Substitutions in a minibinder against a SiaC family protein

The target was a bacterial SiaC family regulatory phosphoprotein domain-containing protein.

Target sequence: MENLVFNDLTIEVGEPVSGKIRLDWKGKSNDRQPRKILDPFFVTICDAAKEMQSAIEMHFEDLEYFNSSTITAIIQLIQDLRNKQVPLEIVYDQTMKWQKLSFDALKIFEKKQEGLLKISAIE

Starting binder sequence: MREEERQRFIDRVARAFQRTIARIGEALDRALAAARPDGARIRRLAIALAEQIERLARFVLRNQ

All structures and binding outcomes here were computed predictions, and none was measured.

The first mutant combined R43K and V60W in the binder's second helix. Carrying both, the binder was predicted to attach less firmly than the starting design, which remained the running best. R43 had sat near the target's similarly charged R35, while V60 had rested against the target's K97, W98 and L101. The mutant could not be placed reliably on the target. Tryptophan may have been too bulky for the valine's spot, but the two effects could not be separated.

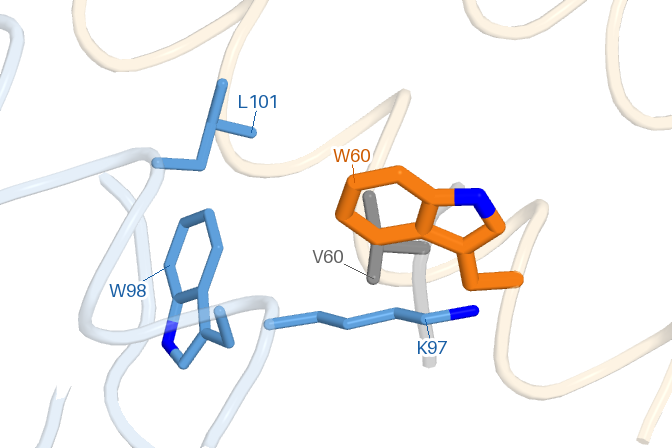
V60W beside target residues K97, W98 and L101, with the old side chain in gray, the new one in orange and the target's residues in blue. These views use one predicted model apiece and draw its polar contacts as dashes; the text follows the consensus of the predictions, so the two can differ.

Given E54V, also in the second helix, predicted binding dropped sharply. The glutamate had hydrogen-bonded to the target's Y65 and S68, including the backbone of S68, and had lain against N67. Valine's side chain cannot form hydrogen bonds, which probably helps explain why no convincing complex emerged.

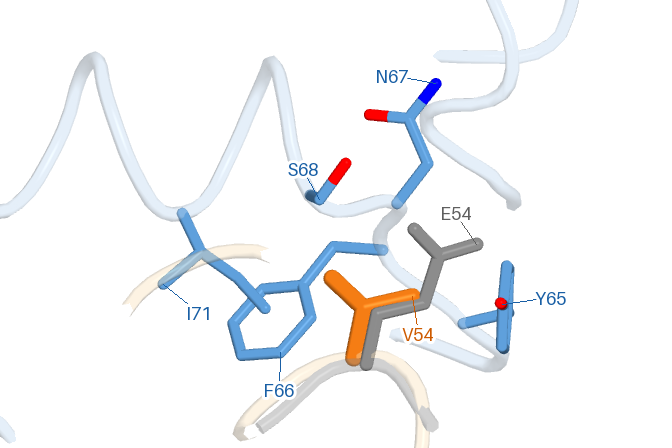
E54V laid onto the earlier design's pose, with target residues Y65, F66, N67, S68 and I71.

The A14V mutant, altered in the first helix, was predicted to bind far less tightly than the running best. The alanine had only grazed the target's L101, and with valine the binder's position became uncertain. So faint a contact did not explain so large a loss.

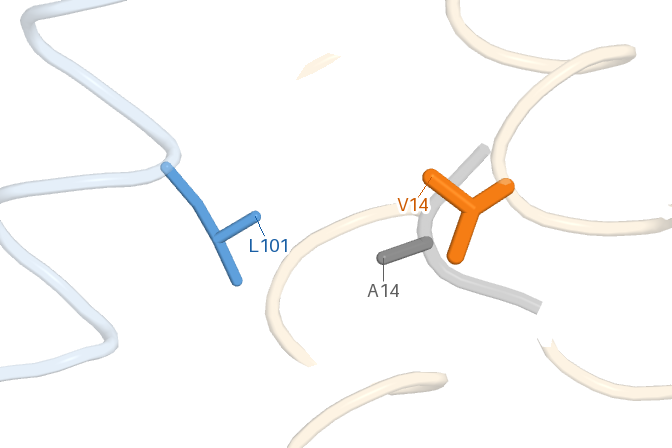
A14V beside the target's L101.

With R58P in its second helix, the binder was expected to attach much less firmly. The arginine had merely brushed the target's Y65, yet the mutant had no dependable binding arrangement. Proline lacks the backbone hydrogen that a helix uses for bonding, so distortion of this helix was a likelier cause than the loss of that contact.

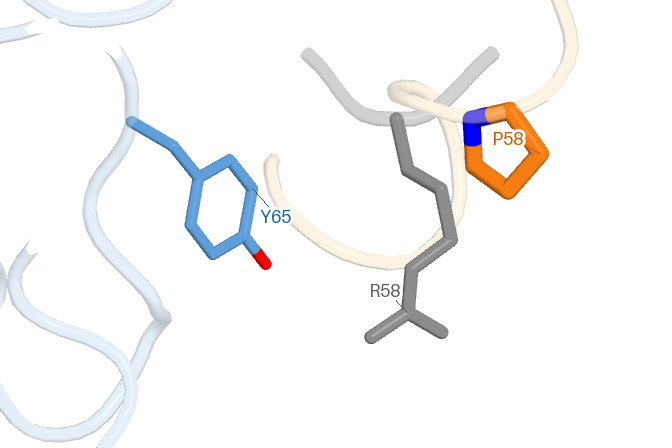
R58P beside the target's Y65.

Modelled binding fell steeply with E54N, and the mutant had no clear placement on the target. Asparagine can form hydrogen bonds, but apparently could not stand in for glutamate beside the target's Y65 and S68. Like valine, it is neutral, which suggested that polarity alone was insufficient here.

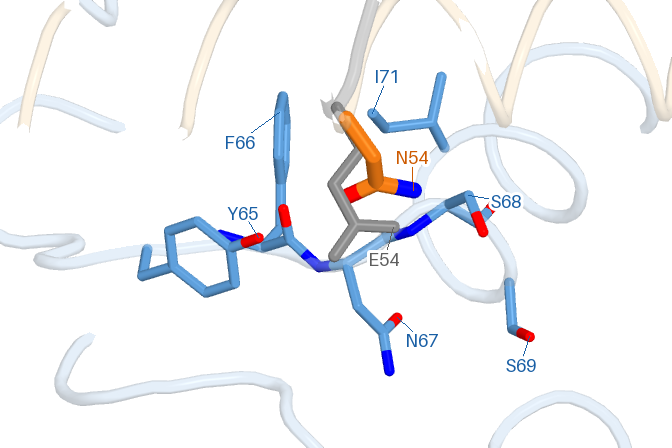
E54N laid onto the earlier design's pose, with target residues including Y65, N67 and S68.

The E54D mutant was predicted to bind far more tightly, and it became the running best. Aspartate kept the hydrogen bonds to the target's Y65 and the backbone of S68, though it gave up the bond to the S68 side chain and the packing against Y65. The binder's R58 now leaned on Y65. Aspartate has glutamate's charge and nearly asparagine's shape, so the likeliest reading was that this target loop suited a negative charge on a short side chain.

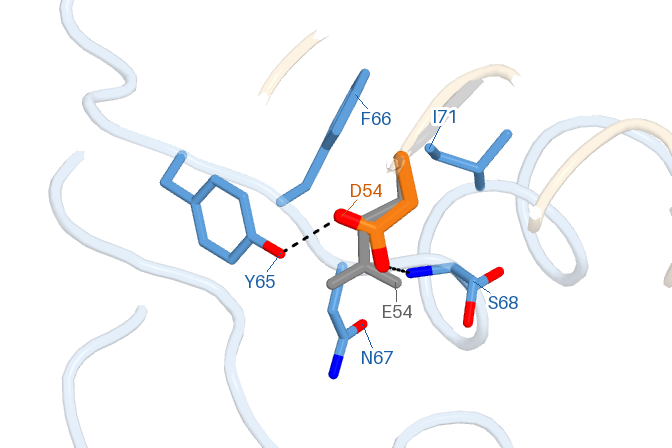
E54D among target residues Y65, F66, N67, S68 and I71.

Carrying Q18I in the first helix, the binder was predicted to hold the target less firmly than the running best. Glutamine and isoleucine both only skimmed the target's L101, so the more hydrophobic side chain added no real packing. Elsewhere, the binder's L49 lost contact with the target's I75, perhaps reflecting a small shift in how the helices sat.

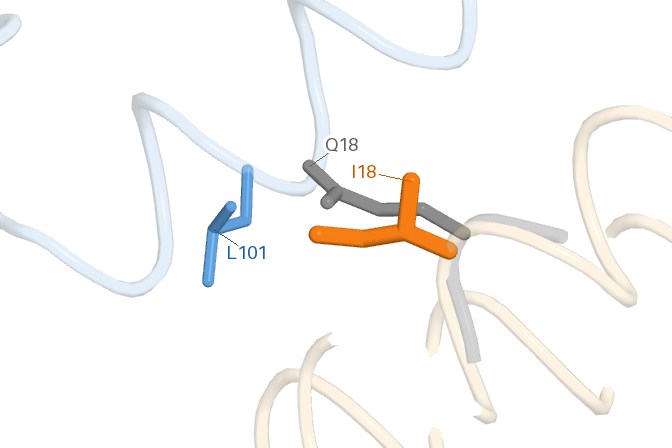
Q18I beside the target's L101.

Given R43Y and I53W together, computed binding dropped a long way. R43 had no lasting target contact in the running best, whereas I53, in the middle of the second helix, nestled among the target's I71, S102, A105 and L106. No reliable complex was obtained. Crowding of that pocket by tryptophan was a plausible cause, although neither substitution was tried alone.

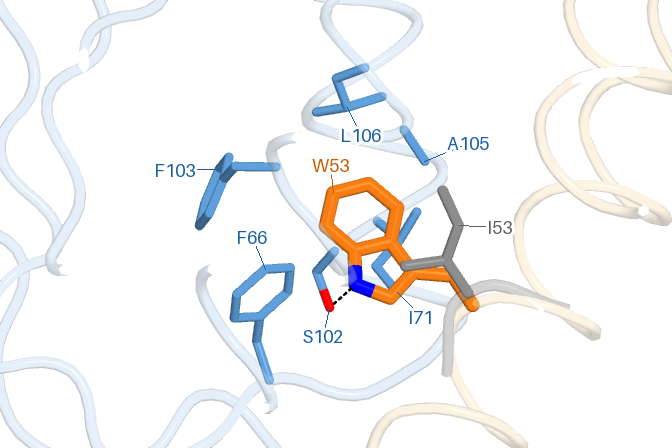
I53W among target residues F66, I71, S102, F103, A105 and L106.

The mutant pairing R43H with L56K, both in the second helix, was predicted to bind much less tightly than the running best, and its position on the target was unresolved. R43 had no regular partner to lose, but L56 had lain against the target's L101. Putting a charged lysine against that hydrophobic side chain may have been costly, though the histidine could have contributed too.

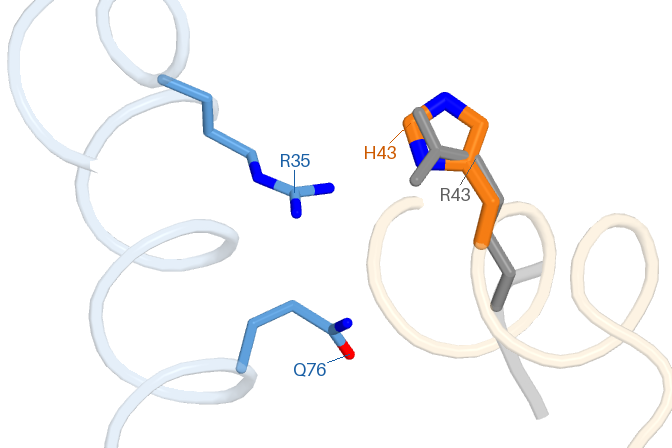
R43H with target residues R35 and Q76.

With A46T in the second helix, the binder was expected to attach more firmly, and this mutant became the running best, retaining E54D. Alanine had scarcely reached the target's T72 and I75, while threonine made proper contact with I75. Its slightly larger, branched side chain probably filled a gap against the target helix.

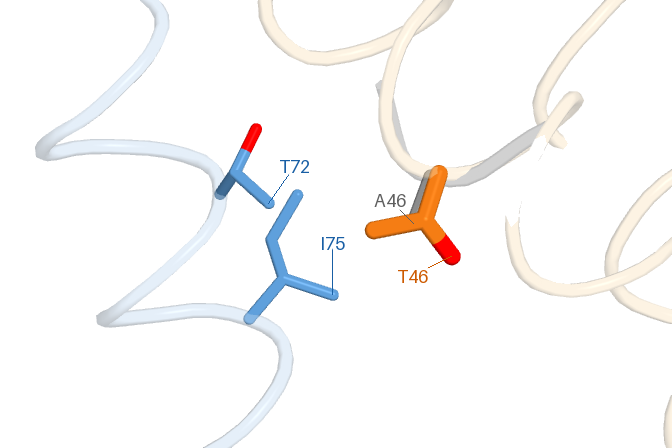
A46T beside target residues T72 and I75.

Predicted binding stayed about level with L61M, near the end of the second helix, so leucine was retained. Leucine had touched the target's W98, and the more flexible methionine reached Y65 as well. The binder's L49 picked up the target's I108, while the binder's V60 exchanged W98 for L101. These rearranged hydrophobic contacts seemed to be worth about as much as the old ones.

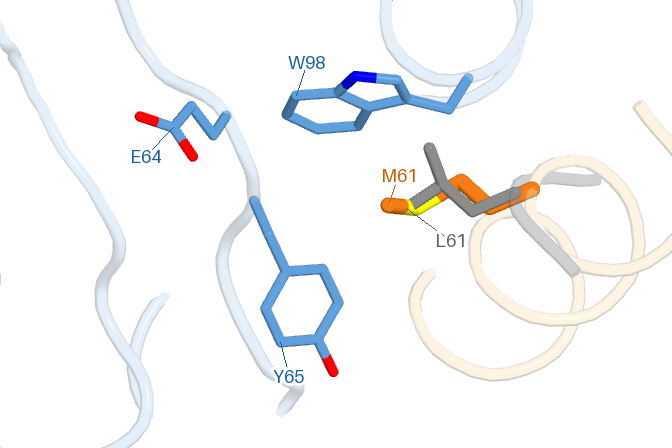
L61M with target residues E64, Y65 and W98.

The E51R mutant was predicted to bind far less tightly than the running best. Glutamate at this second-helix position had pressed against the target's S68, which arginine hardly touched. A new contact between the binder's L61 and the target's Y65 did not compensate. Reversing the charge so near the binder's D54 may have been unfavorable, in addition to the lost packing.

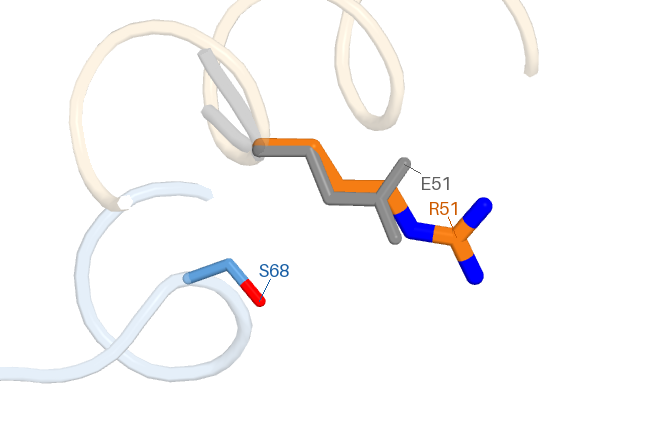
E51R beside the target's S68.

Carrying E51M and L56F, the binder was expected to attach much less firmly, and it had no trustworthy bound structure. Methionine removed the acidic group beside the target's S68, while phenylalanine put a rigid ring where leucine had met the target's L101. Either could have hurt, and the pair did not reveal which mattered more.

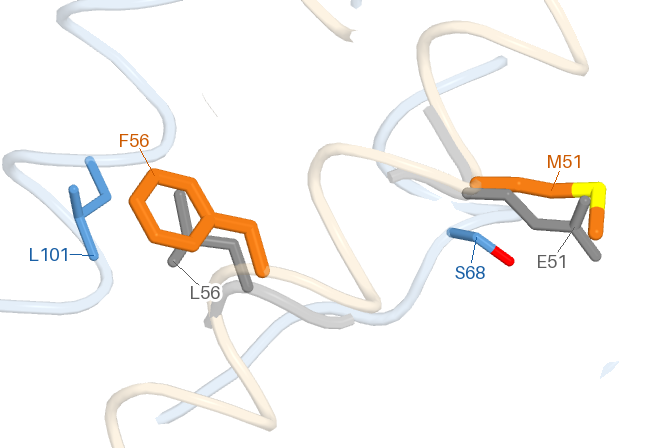
L56F and E51M with target residues S68 and L101.

Given T46V and I53L, modelled binding dropped heavily. Valine kept threonine's contact with the target's I75 and added T72. Leucine still met the target's I71, S102 and L106, but lost A105. The binder's Q7 also gained a hydrogen bond to the target's K97. These modest changes did not readily account for the size of the drop. The pocket may have needed isoleucine's particular shape, or threonine's hydroxyl may have mattered.

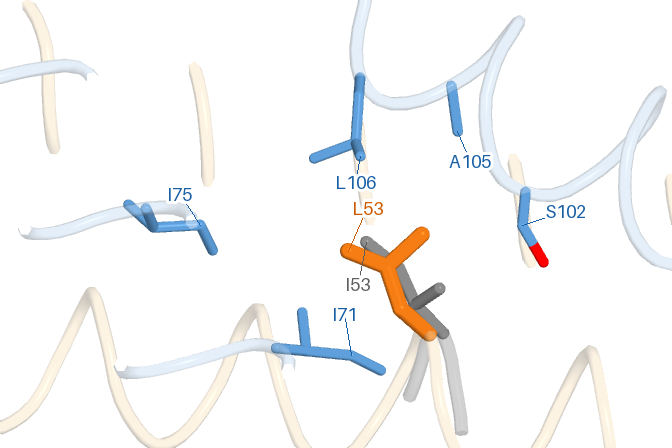
I53L among target residues I71, I75, S102, A105 and L106.

The mutant combining A14I and D29L in the first helix was predicted to bind more tightly, and both substitutions joined the running best. Isoleucine settled against the target's L101, which alanine had only grazed. Leucine exchanged aspartate's contact with the target's K112 for I108 and F109, and the binder's T46 now reached the target's T72. Better hydrophobic coverage probably helped, but neither substitution could be credited alone. The contacts left open why isoleucine was accepted at position 14 when valine, in an earlier background, had fared so poorly.

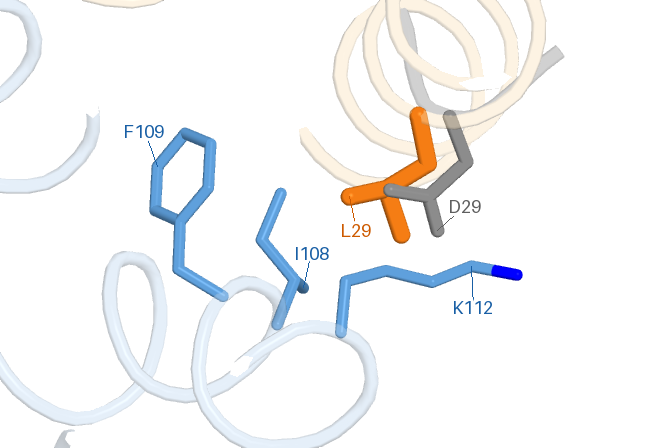
D29L beside target residues I108, F109 and K112.

With D11N and L29V, both in the first helix, the binder was predicted to attach about as firmly as the running best, which stayed unchanged. D11 had no persistent target contact at this stage, and asparagine just brushed the target's K97. Valine kept leucine's contact with the target's I108 but touched K112 in place of F109. A smaller hydrophobic residue thus appeared acceptable at position 29, at least in this pairing.

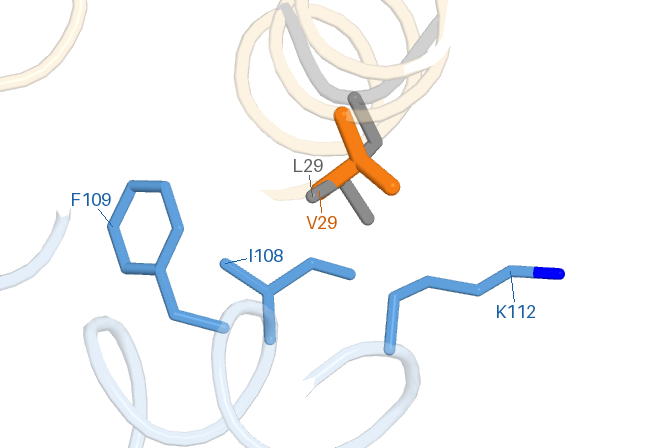
L29V beside target residues I108, F109 and K112.

Computed binding dropped with A50V in the second helix. Alanine had fitted against the target's S68, I71 and T72, and valine no longer met T72. The binder's T46 also came away from the target's T72 and I75, as did its L49 from I75. Although the binder's I21 and L61 gained the target's A105 and Y65, respectively, the larger side chain seemed to wedge its neighbors away from the target helix.

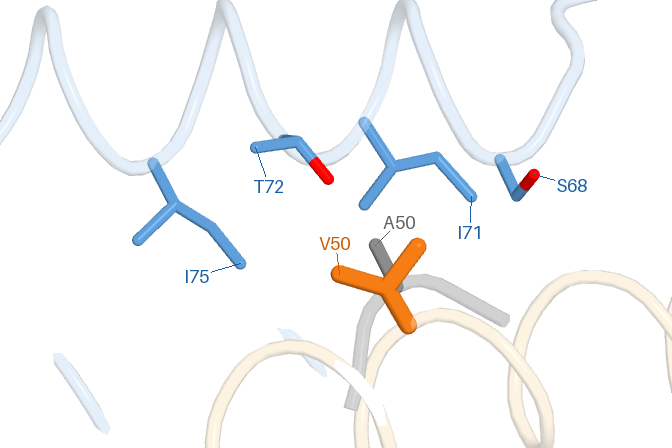
A50V among target residues S68, I71, T72 and I75.

The L49F mutant was predicted to bind about as tightly as the running best, and it was not carried forward. Leucine at this second-helix position had contacted the target's I75 and F109, and phenylalanine extended to A105 and I108 as well. There was apparently room for a ring, but touching more of the target brought no clear benefit.

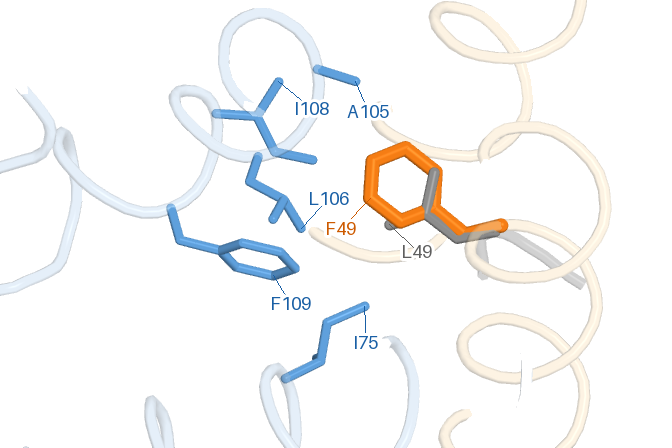
L49F among target residues I75, A105, L106, I108 and F109.

The best design overall carried A14I, D29L, A46T and E54D. It was predicted to bind far more tightly than the starting design, and its interface was modelled with confidence.

Final binder sequence: MREEERQRFIDRVIRAFQRTIARIGEALLRALAAARPDGARIRRLTIALAEQIDRLARFVLRNQ

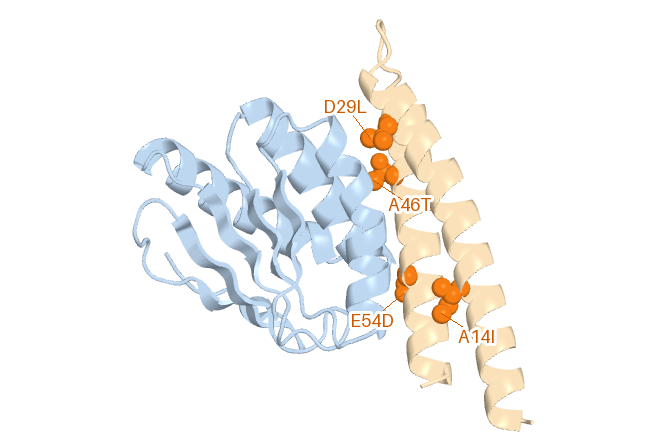
The whole final complex, with the target in pale blue, the binder in pale orange and the side chains that differ from the start as orange spheres.

Taken together, the predictions favored a binder that met the target's Y65 to S68 stretch with acidic side chains. Aspartate at binder position 54 gave the clearest gain, hydrogen-bonding to Y65 and the backbone of S68. In the best design, the binder's E51 also bonded to S68, and its R58 rested on Y65.

The rest of the second helix called mostly for hydrophobic side chains of well-matched size. The favored binder residues were threonine at 46 against the target's T72 and I75, leucine or phenylalanine at 49 against I75 and F109, a small alanine at 50, and isoleucine at 53 in the pocket formed by I71, S102, A105 and L106. Further along, the binder's L56, A57, V60 and L61 covered the target's W98 and L101. On the first helix, the predictions favored isoleucine at 14 together with leucine at 29, facing the target's L101, I108 and F109, with valine apparently tolerated at 29.

The substitutions to avoid, by these predictions, were valine or asparagine at binder position 54, arginine at 51, proline at 58, valine at 50, isoleucine at 18 and, at least in the starting design, valine at 14. Replacing I53 or L56, or putting tryptophan at 60, also looked unfavorable, although those changes were seen only alongside other substitutions.